The starting design is a 122-residue nanobody that sits against a patch made mostly of loops on an F5/8 type C domain-containing protein from Percomorphaceae.

Target: ILYKGDSCSVPLGMENGLIEDRRISASSVNSNWYFGAWSPFFARLNKQGAVNAWQAKYRDMKQWLQVELPDVMKITGIVTQGAKSLGKEMYVTTYTLKYSDNGIHWRDYAEDEDRPIFFGNTDNNEHVKNFIYPPIFSRFIRIIPRTWMGSITLRVELLGCNFE

Starting design: QVQLQESGGGLVQAGGSLRLSCAVSGSNFIIAFTDWYRQAPGKQRELVASLDFDGDTNYADSVKGRFTITRDNAKNTVYLQMNSLKPEDTAVYYCHALVASLSNLDDVYEYWGQGTQVTVSS

Structure prediction before any mutation:
């Protein structure tokens, strides 16, 4: 039975820290001599500071940011942000998703058809929300940047709920 | 306030080498982006080499493999090592930089040096 106003769209814990730093990883991490590393655990929506996001070391389509949820969750949306450093705006403009139950074997979101490409950010700071419909039921999710401005740089929040 | 001062230009025979320096002076700043331009008589100013904050470089096709841009962060100095010089490299070389204030790292300002002459004799 479906009800109007499905409320399964609450933040799953990137911004508020419920998802611990150790659960956030990436394919690569850029660092610089002055500010240090753009570590994956900085990829939290609305994070402030001089180094306030994850940034990949390489600008290619092999990069990913991975979030391990504390439990299997119903994931219904994603909110992305870029960042700005030394006057340079940096953000992901399109991306795809992969998900996994065990962090080892990955499935493409919408694997039975052409993989849907999500339109991401067009500036360094505004939120862009995408619905994930049908929802993902998973413990692990990867964001796979496809196109970007400047460098591959992300802040993110996942939306969903427990599905017990 | 930030100033850029080039040095290292001069006269050199074809096949020789020169190293240009661009000293960035002032207080309370960090260099965000640097590049070198050159301008030969009667020609438009052209980009020669660039170096961003993360160390990524870009070179004009005409100098690729012969010129190398580097930076010494402790001295706030940018270098252009020019090897295998040709008469067509003769130009005034300009240092150009984007510089951020440490008071607000998103406030970035553009600065140009005065230029230094490079003359390559055949």

All structures and mutation effects here are computed predictions, not measurements. Residues are numbered sequentially along each chain, not by an antibody scheme.

From CDR2, binder F53 nestles against target N32, W33, Y34, F35 and L86, with binder I30, A32, N73, L105 and V108 covering parts of the same patch. Binder D54 hydrogen-bonds to target N30, and binder D56 forms a salt bridge with target R59. Each trial mutates the incumbent, the best binder design so far.

Trial 1. How would D to K at position 106 change the interaction? This CDR3 aspartate only grazes target K84, S85, L86 and G87.

Result: It is predicted to weaken it. The variant cannot be placed reliably, perhaps because target K84 repels the new positive charge.

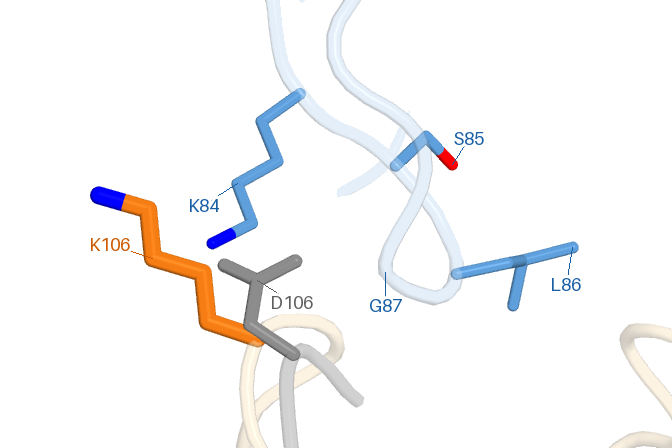
D to K at position 106 beside target K84 to G87, with the old side chain gray, the new one orange and target residues blue. Dashes in these pictures mark polar contacts in a single prediction; the description keeps to bonds found in a majority of the models.

Trial 2. Does combining D to E at position 52, D to W at position 56 and N to D at position 58 reduce binding? In CDR2, D52 brushes target R59 and K88, D56 pairs with that arginine, and N58 has no lasting contact.

Result: No, predicted binding increases, and this becomes the incumbent. Binder E52 forms salt bridges with target R59 and K88, W56 lies against the arginine, and D58 stays free. Glutamate's longer reach plausibly helps, though no mutation is tested alone.

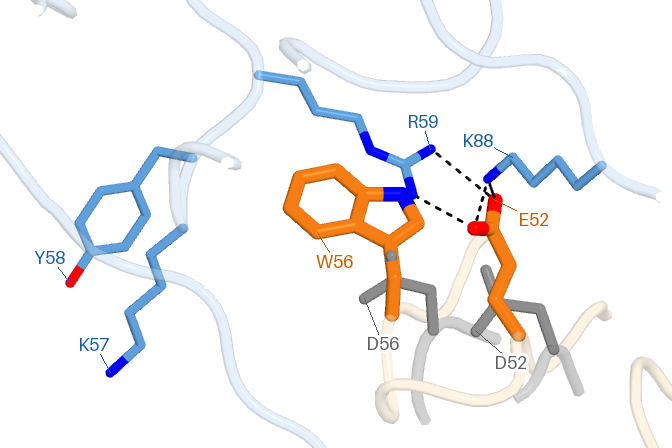
D to E at position 52 and D to W at position 56, near target R59 and K88.

Trial 3. Is a variant with I to F at position 30, D to Q at position 54 and L to G at position 105 a stronger binder? I30 in CDR1 touches target W33 and Y34, D54 bonds to target N30, and L105 in CDR3 touches target F35 and L86.

Result: No, it is predicted to be far weaker, with no dependable pose. Glycine removes a hydrophobic side chain, but any of the mutations could be responsible.

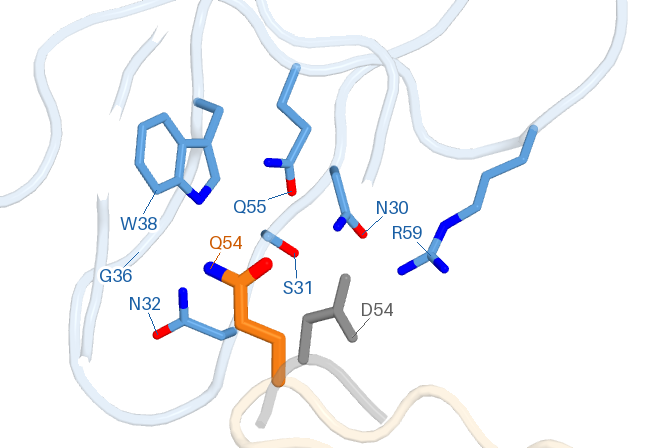
D to Q at position 54, overlaid on the earlier pose, near target N30 and R59.

Trial 4. If I introduce only D to N at position 54, altering the partner of target N30, does binding go down?

Result: Yes, predicted binding drops sharply, and no clear pose emerges. Asparagine keeps aspartate's size, so the charge or hydrogen-bonding pattern probably matters.

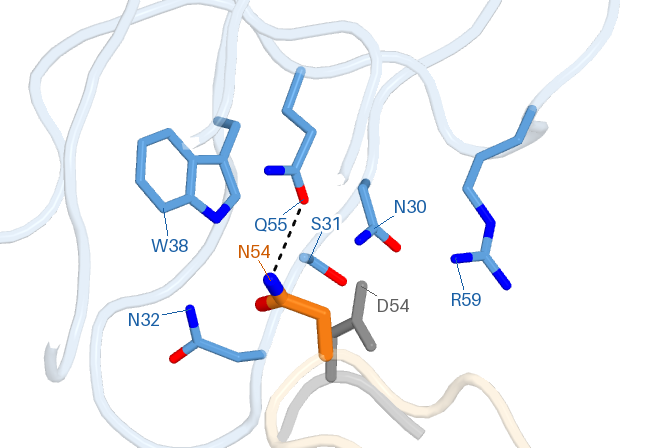
D to N at position 54, near target N30, N32 and R59.

Trial 5. How would F to S at position 33, a CDR1 site without steady target contact, change the interaction?

Result: It is predicted to strengthen it, and S33 joins the incumbent. Serine makes no steady contact either, so direct contacts do not explain the gain.

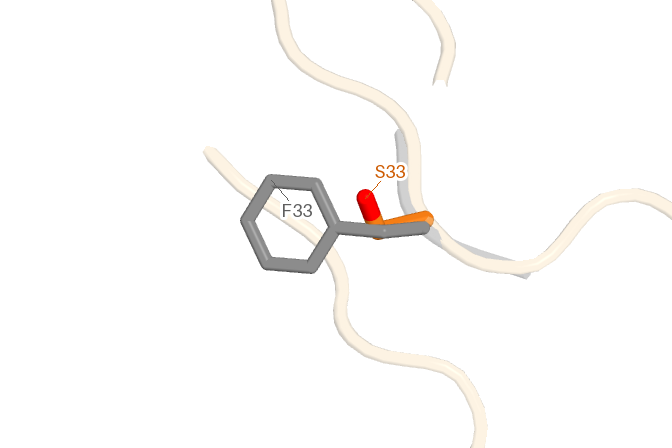
F to S at position 33, with no target residue close enough to draw.

Trial 6. Does F to E at position 53, with L to F at position 105, reduce binding? F53 spans target N32 to F35 and L86, while binder L105 meets target F35 and L86.

Result: Yes, predicted binding falls greatly. Binder E53 keeps only target N32 and L86, binder F105 keeps only target F35, and binder I30 trades target W33 for L86. A carboxylate likely suits this aromatic patch poorly, though the bulkier F105 may contribute.

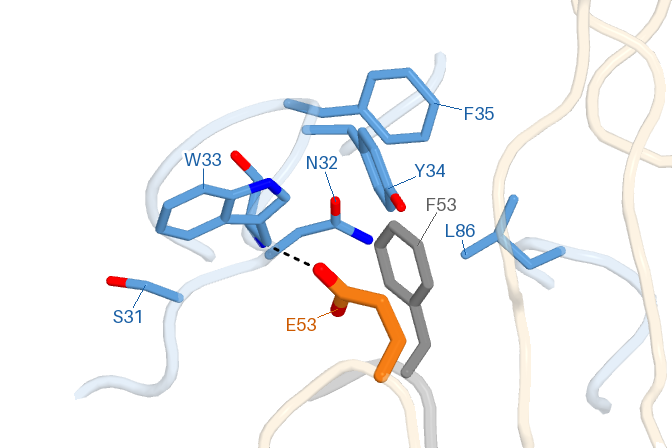
F to E at position 53, near target W33, Y34, F35 and L86.

Trial 7. Is binding stronger with I to P at position 30, D to T at position 54 and D to F at position 106? I30 touches target W33 and Y34, D54 now pairs with target R59 as well as N30, and D106 skims target K84 and G87.

Result: No, it is modelled as much weaker, without a reliable pose. Losing D54 may suffice, and proline could also distort CDR1.

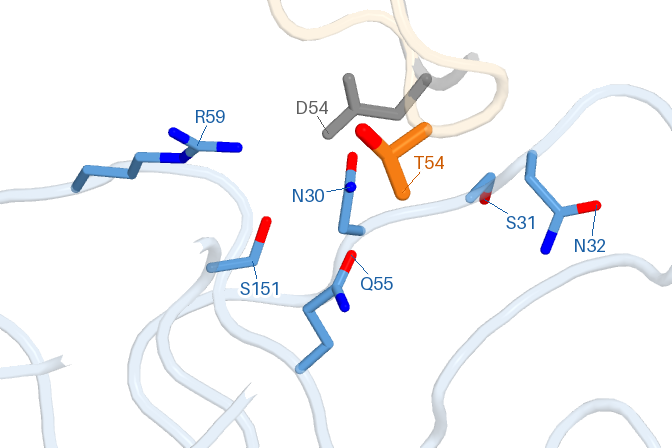
D to T at position 54, near target N30, Q55 and R59.

Trial 8. If I introduce A to T at position 100, L to Y at position 102 and L to Y at position 105, does binding go down? In CDR3, A100 grazes target L86, L102 grazes target Y34, and L105 rests on target F35 and L86.

Result: Yes, computed binding drops steeply, and the placement is uncertain. The larger, more polar side chains may together crowd this hydrophobic surface.

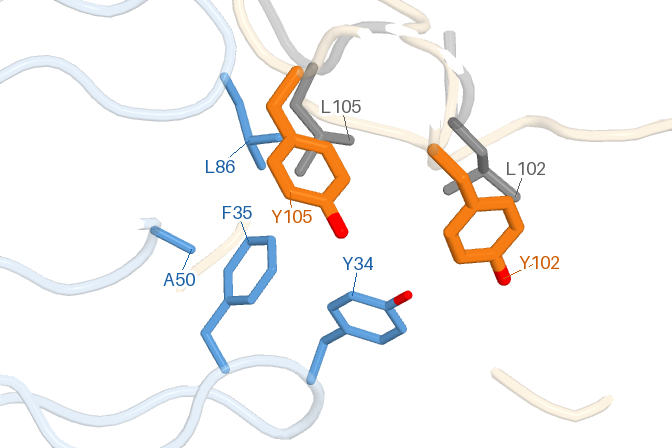
L to Y at positions 102 and 105, near target Y34, F35 and L86.

Trial 9. How would D to N at position 54, with D to T at position 106, change the interaction? D54 engages target N30 and R59, while D106 lightly touches target K84 and G87.

Result: It is expected to weaken it severely, and no trustworthy pose remains. The asparagine alone does similar damage in trial 4, so this says little about threonine.

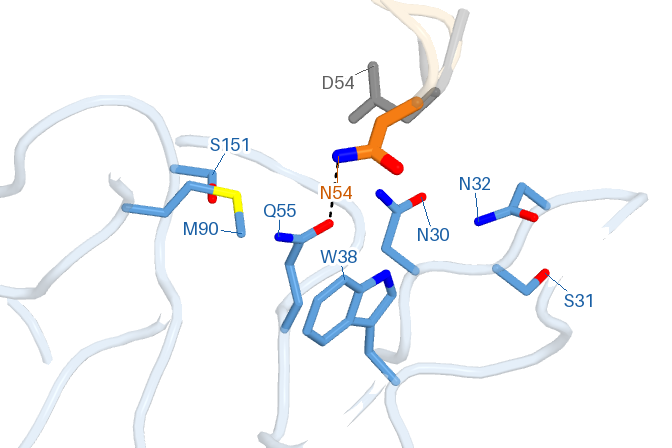
D to N at position 54, near target N30, W38 and Q55.

Trial 10. Does D to Q at position 54, with L to I at position 105, reduce binding? D54 holds target N30 and R59, and L105 covers target F35 and L86.

Result: Yes, predicted binding is far lower, with no settled pose. Isoleucine stays hydrophobic, making the lost aspartate the likelier cause.

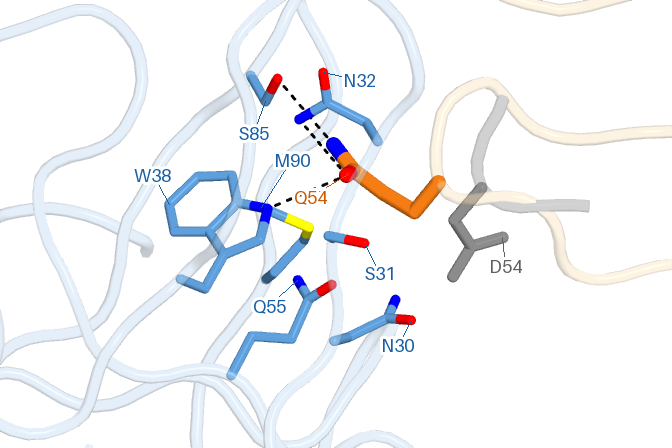
D to Q at position 54, near target N30, W38 and S85.

Trial 11. Is the variant with just D to N at position 54 stronger, now that the binder carries S33? The aspartate contacts target N30 and R59.

Result: No, it is again predicted to be far weaker and cannot be placed with confidence. The preference for a carboxylate appears to hold in both backgrounds.

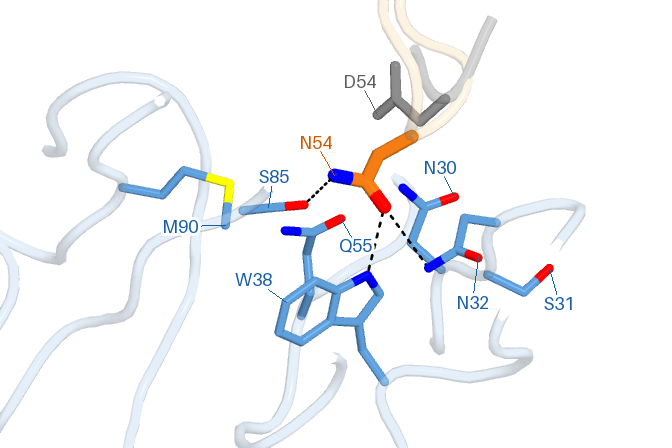
D to N at position 54, near target N30, N32 and S85.

Trial 12. If I introduce V to K at position 108, where CDR3 leans on target L86, does binding go down?

Result: Yes, modelled binding drops heavily, leaving the pose unresolved. A long, charged side chain is probably a poor replacement for valine against leucine.

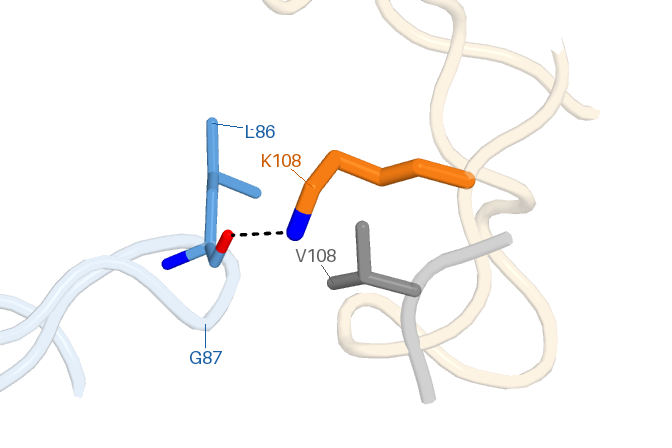
V to K at position 108, near target L86 and G87.

Trial 13. How would A to L at position 32, with E to D at position 52, change the interaction? A32 in CDR1 sits against target L86, and E52 bridges target R59 and K88.

Result: It is predicted to weaken it greatly, with no reliable placement. Leucine may be too bulky, aspartate too short for the salt bridges, or both.

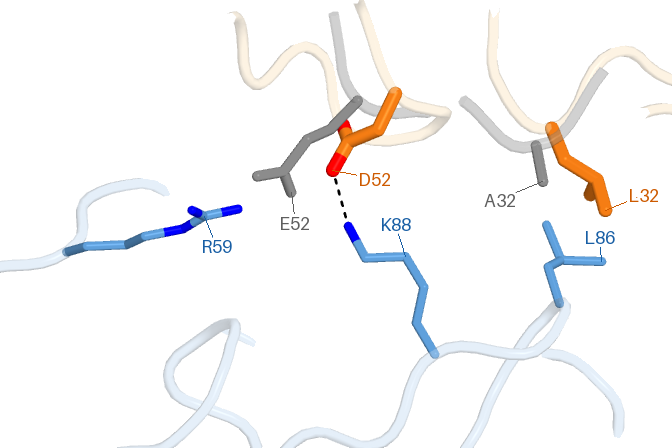
E to D at position 52 and A to L at position 32, near target R59, L86 and K88.

Trial 14. Does I to R at position 30, with E to Q at position 52, reduce binding? I30 lies on target W33 and Y34, and E52 pairs with target R59 and K88.

Result: Yes, expected binding falls sharply, and the pose is uncertain. Adding charge beside the aromatics and removing it beside the basic residues could each be costly.

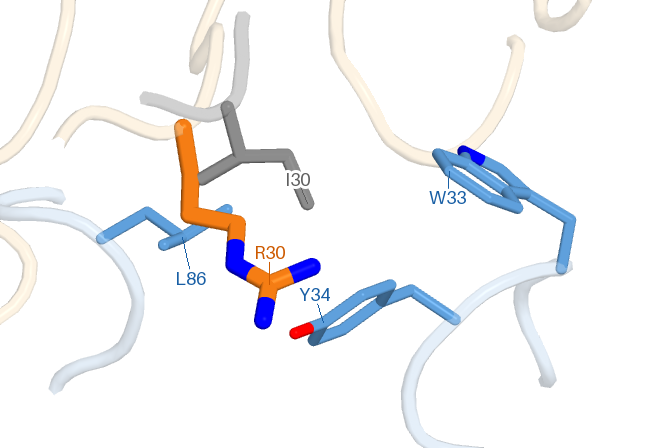
I to R at position 30, overlaid on the earlier pose, near target W33, Y34 and L86.

Trial 15. Is a variant with A to G at position 32 and A to N at position 100 stronger? Both alanines meet target L86, A100 only faintly.

Result: No, it is predicted to be much weaker. Binder N100 contacts target L86 and hydrogen-bonds to its backbone, but G32 scarcely reaches that leucine and V108 leaves it. Binder D54 also loses its bond to target N30. The new contacts apparently cannot offset these losses.

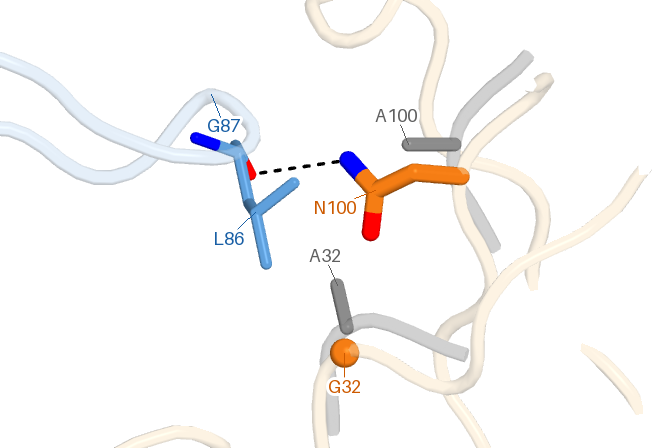
A to N at position 100 and A to G at position 32, near target L86 and G87.

Trial 16. If I introduce I to L at position 30 and Y to G at position 109, does binding go down? I30 touches target W33 and Y34, while Y109 in CDR3 has no steady partner.

Result: No, predicted binding goes up, and both mutations enter the incumbent. Binder L30 keeps those contacts and adds target F35 and L86, while G109 remains unengaged. Leucine's branching may fit the patch better, though glycine could help indirectly.

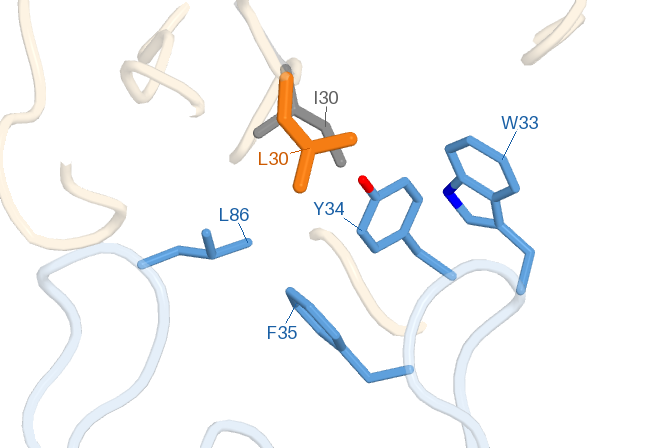
I to L at position 30, near target W33, Y34, F35 and L86.

Trial 17. How would N to G at position 28, D to N at position 54 and S to P at position 101 change the interaction? N28 in CDR1 and S101 in CDR3 lack steady contacts, while D54 engages target N30 and R59.

Result: It is predicted to weaken it. Binder N54 makes a backbone hydrogen bond with target N30, bonds to target N32, W38 and S85, and rests against W38. Binder W56 gains target N30, Q55 and K57, while G28 and P101 stay free. However, binder E52 loses target R59, and binder L105 and V108 lose target L86, suggesting an unfavorable shift in pose.

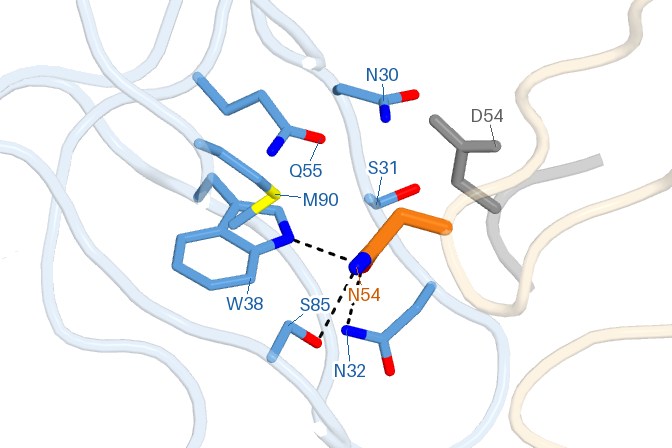
D to N at position 54, near target N30, N32, W38 and S85.

The best design overall comes from trial 16 and carries L30, S33, E52, W56, D58 and G109. It is predicted to bind far better than the start, with moderate confidence in its interface.

Final design: QVQLQESGGGLVQAGGSLRLSCAVSGSNFLIASTDWYRQAPGKQRELVASLEFDGWTDYADSVKGRFTITRDNAKNTVYLQMNSLKPEDTAVYYCHALVASLSNLDDVGEYWGQGTQVTVSS

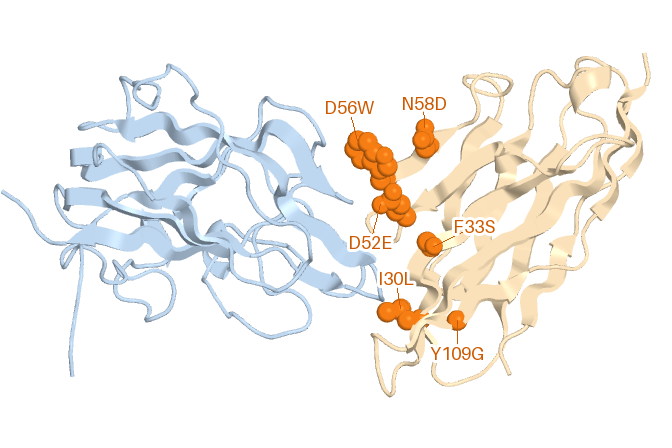
The final complex, with the target pale blue, the binder pale orange and side chains that differ from the start as orange spheres.

The predictions favor hydrophobic cover for target W33, Y34, F35 and L86. The binder supplies it with aromatic F53, aliphatic L30, L105 and V108, and small A32, with framework N73 also touching target W33. They also favor acidic partners on the polar side: binder E52 for target R59 and K88, and binder D54 for target N30 and R59, with W56 against the arginine. Serine is preferred to phenylalanine at binder position 33, for unclear reasons. The clearest things to avoid in the binder are neutralizing D54 and placing lysine at 106 or 108. Charge at 30 or 53, resizing A32 and enlarging L105 also look unfavorable, though these are seen only alongside other mutations.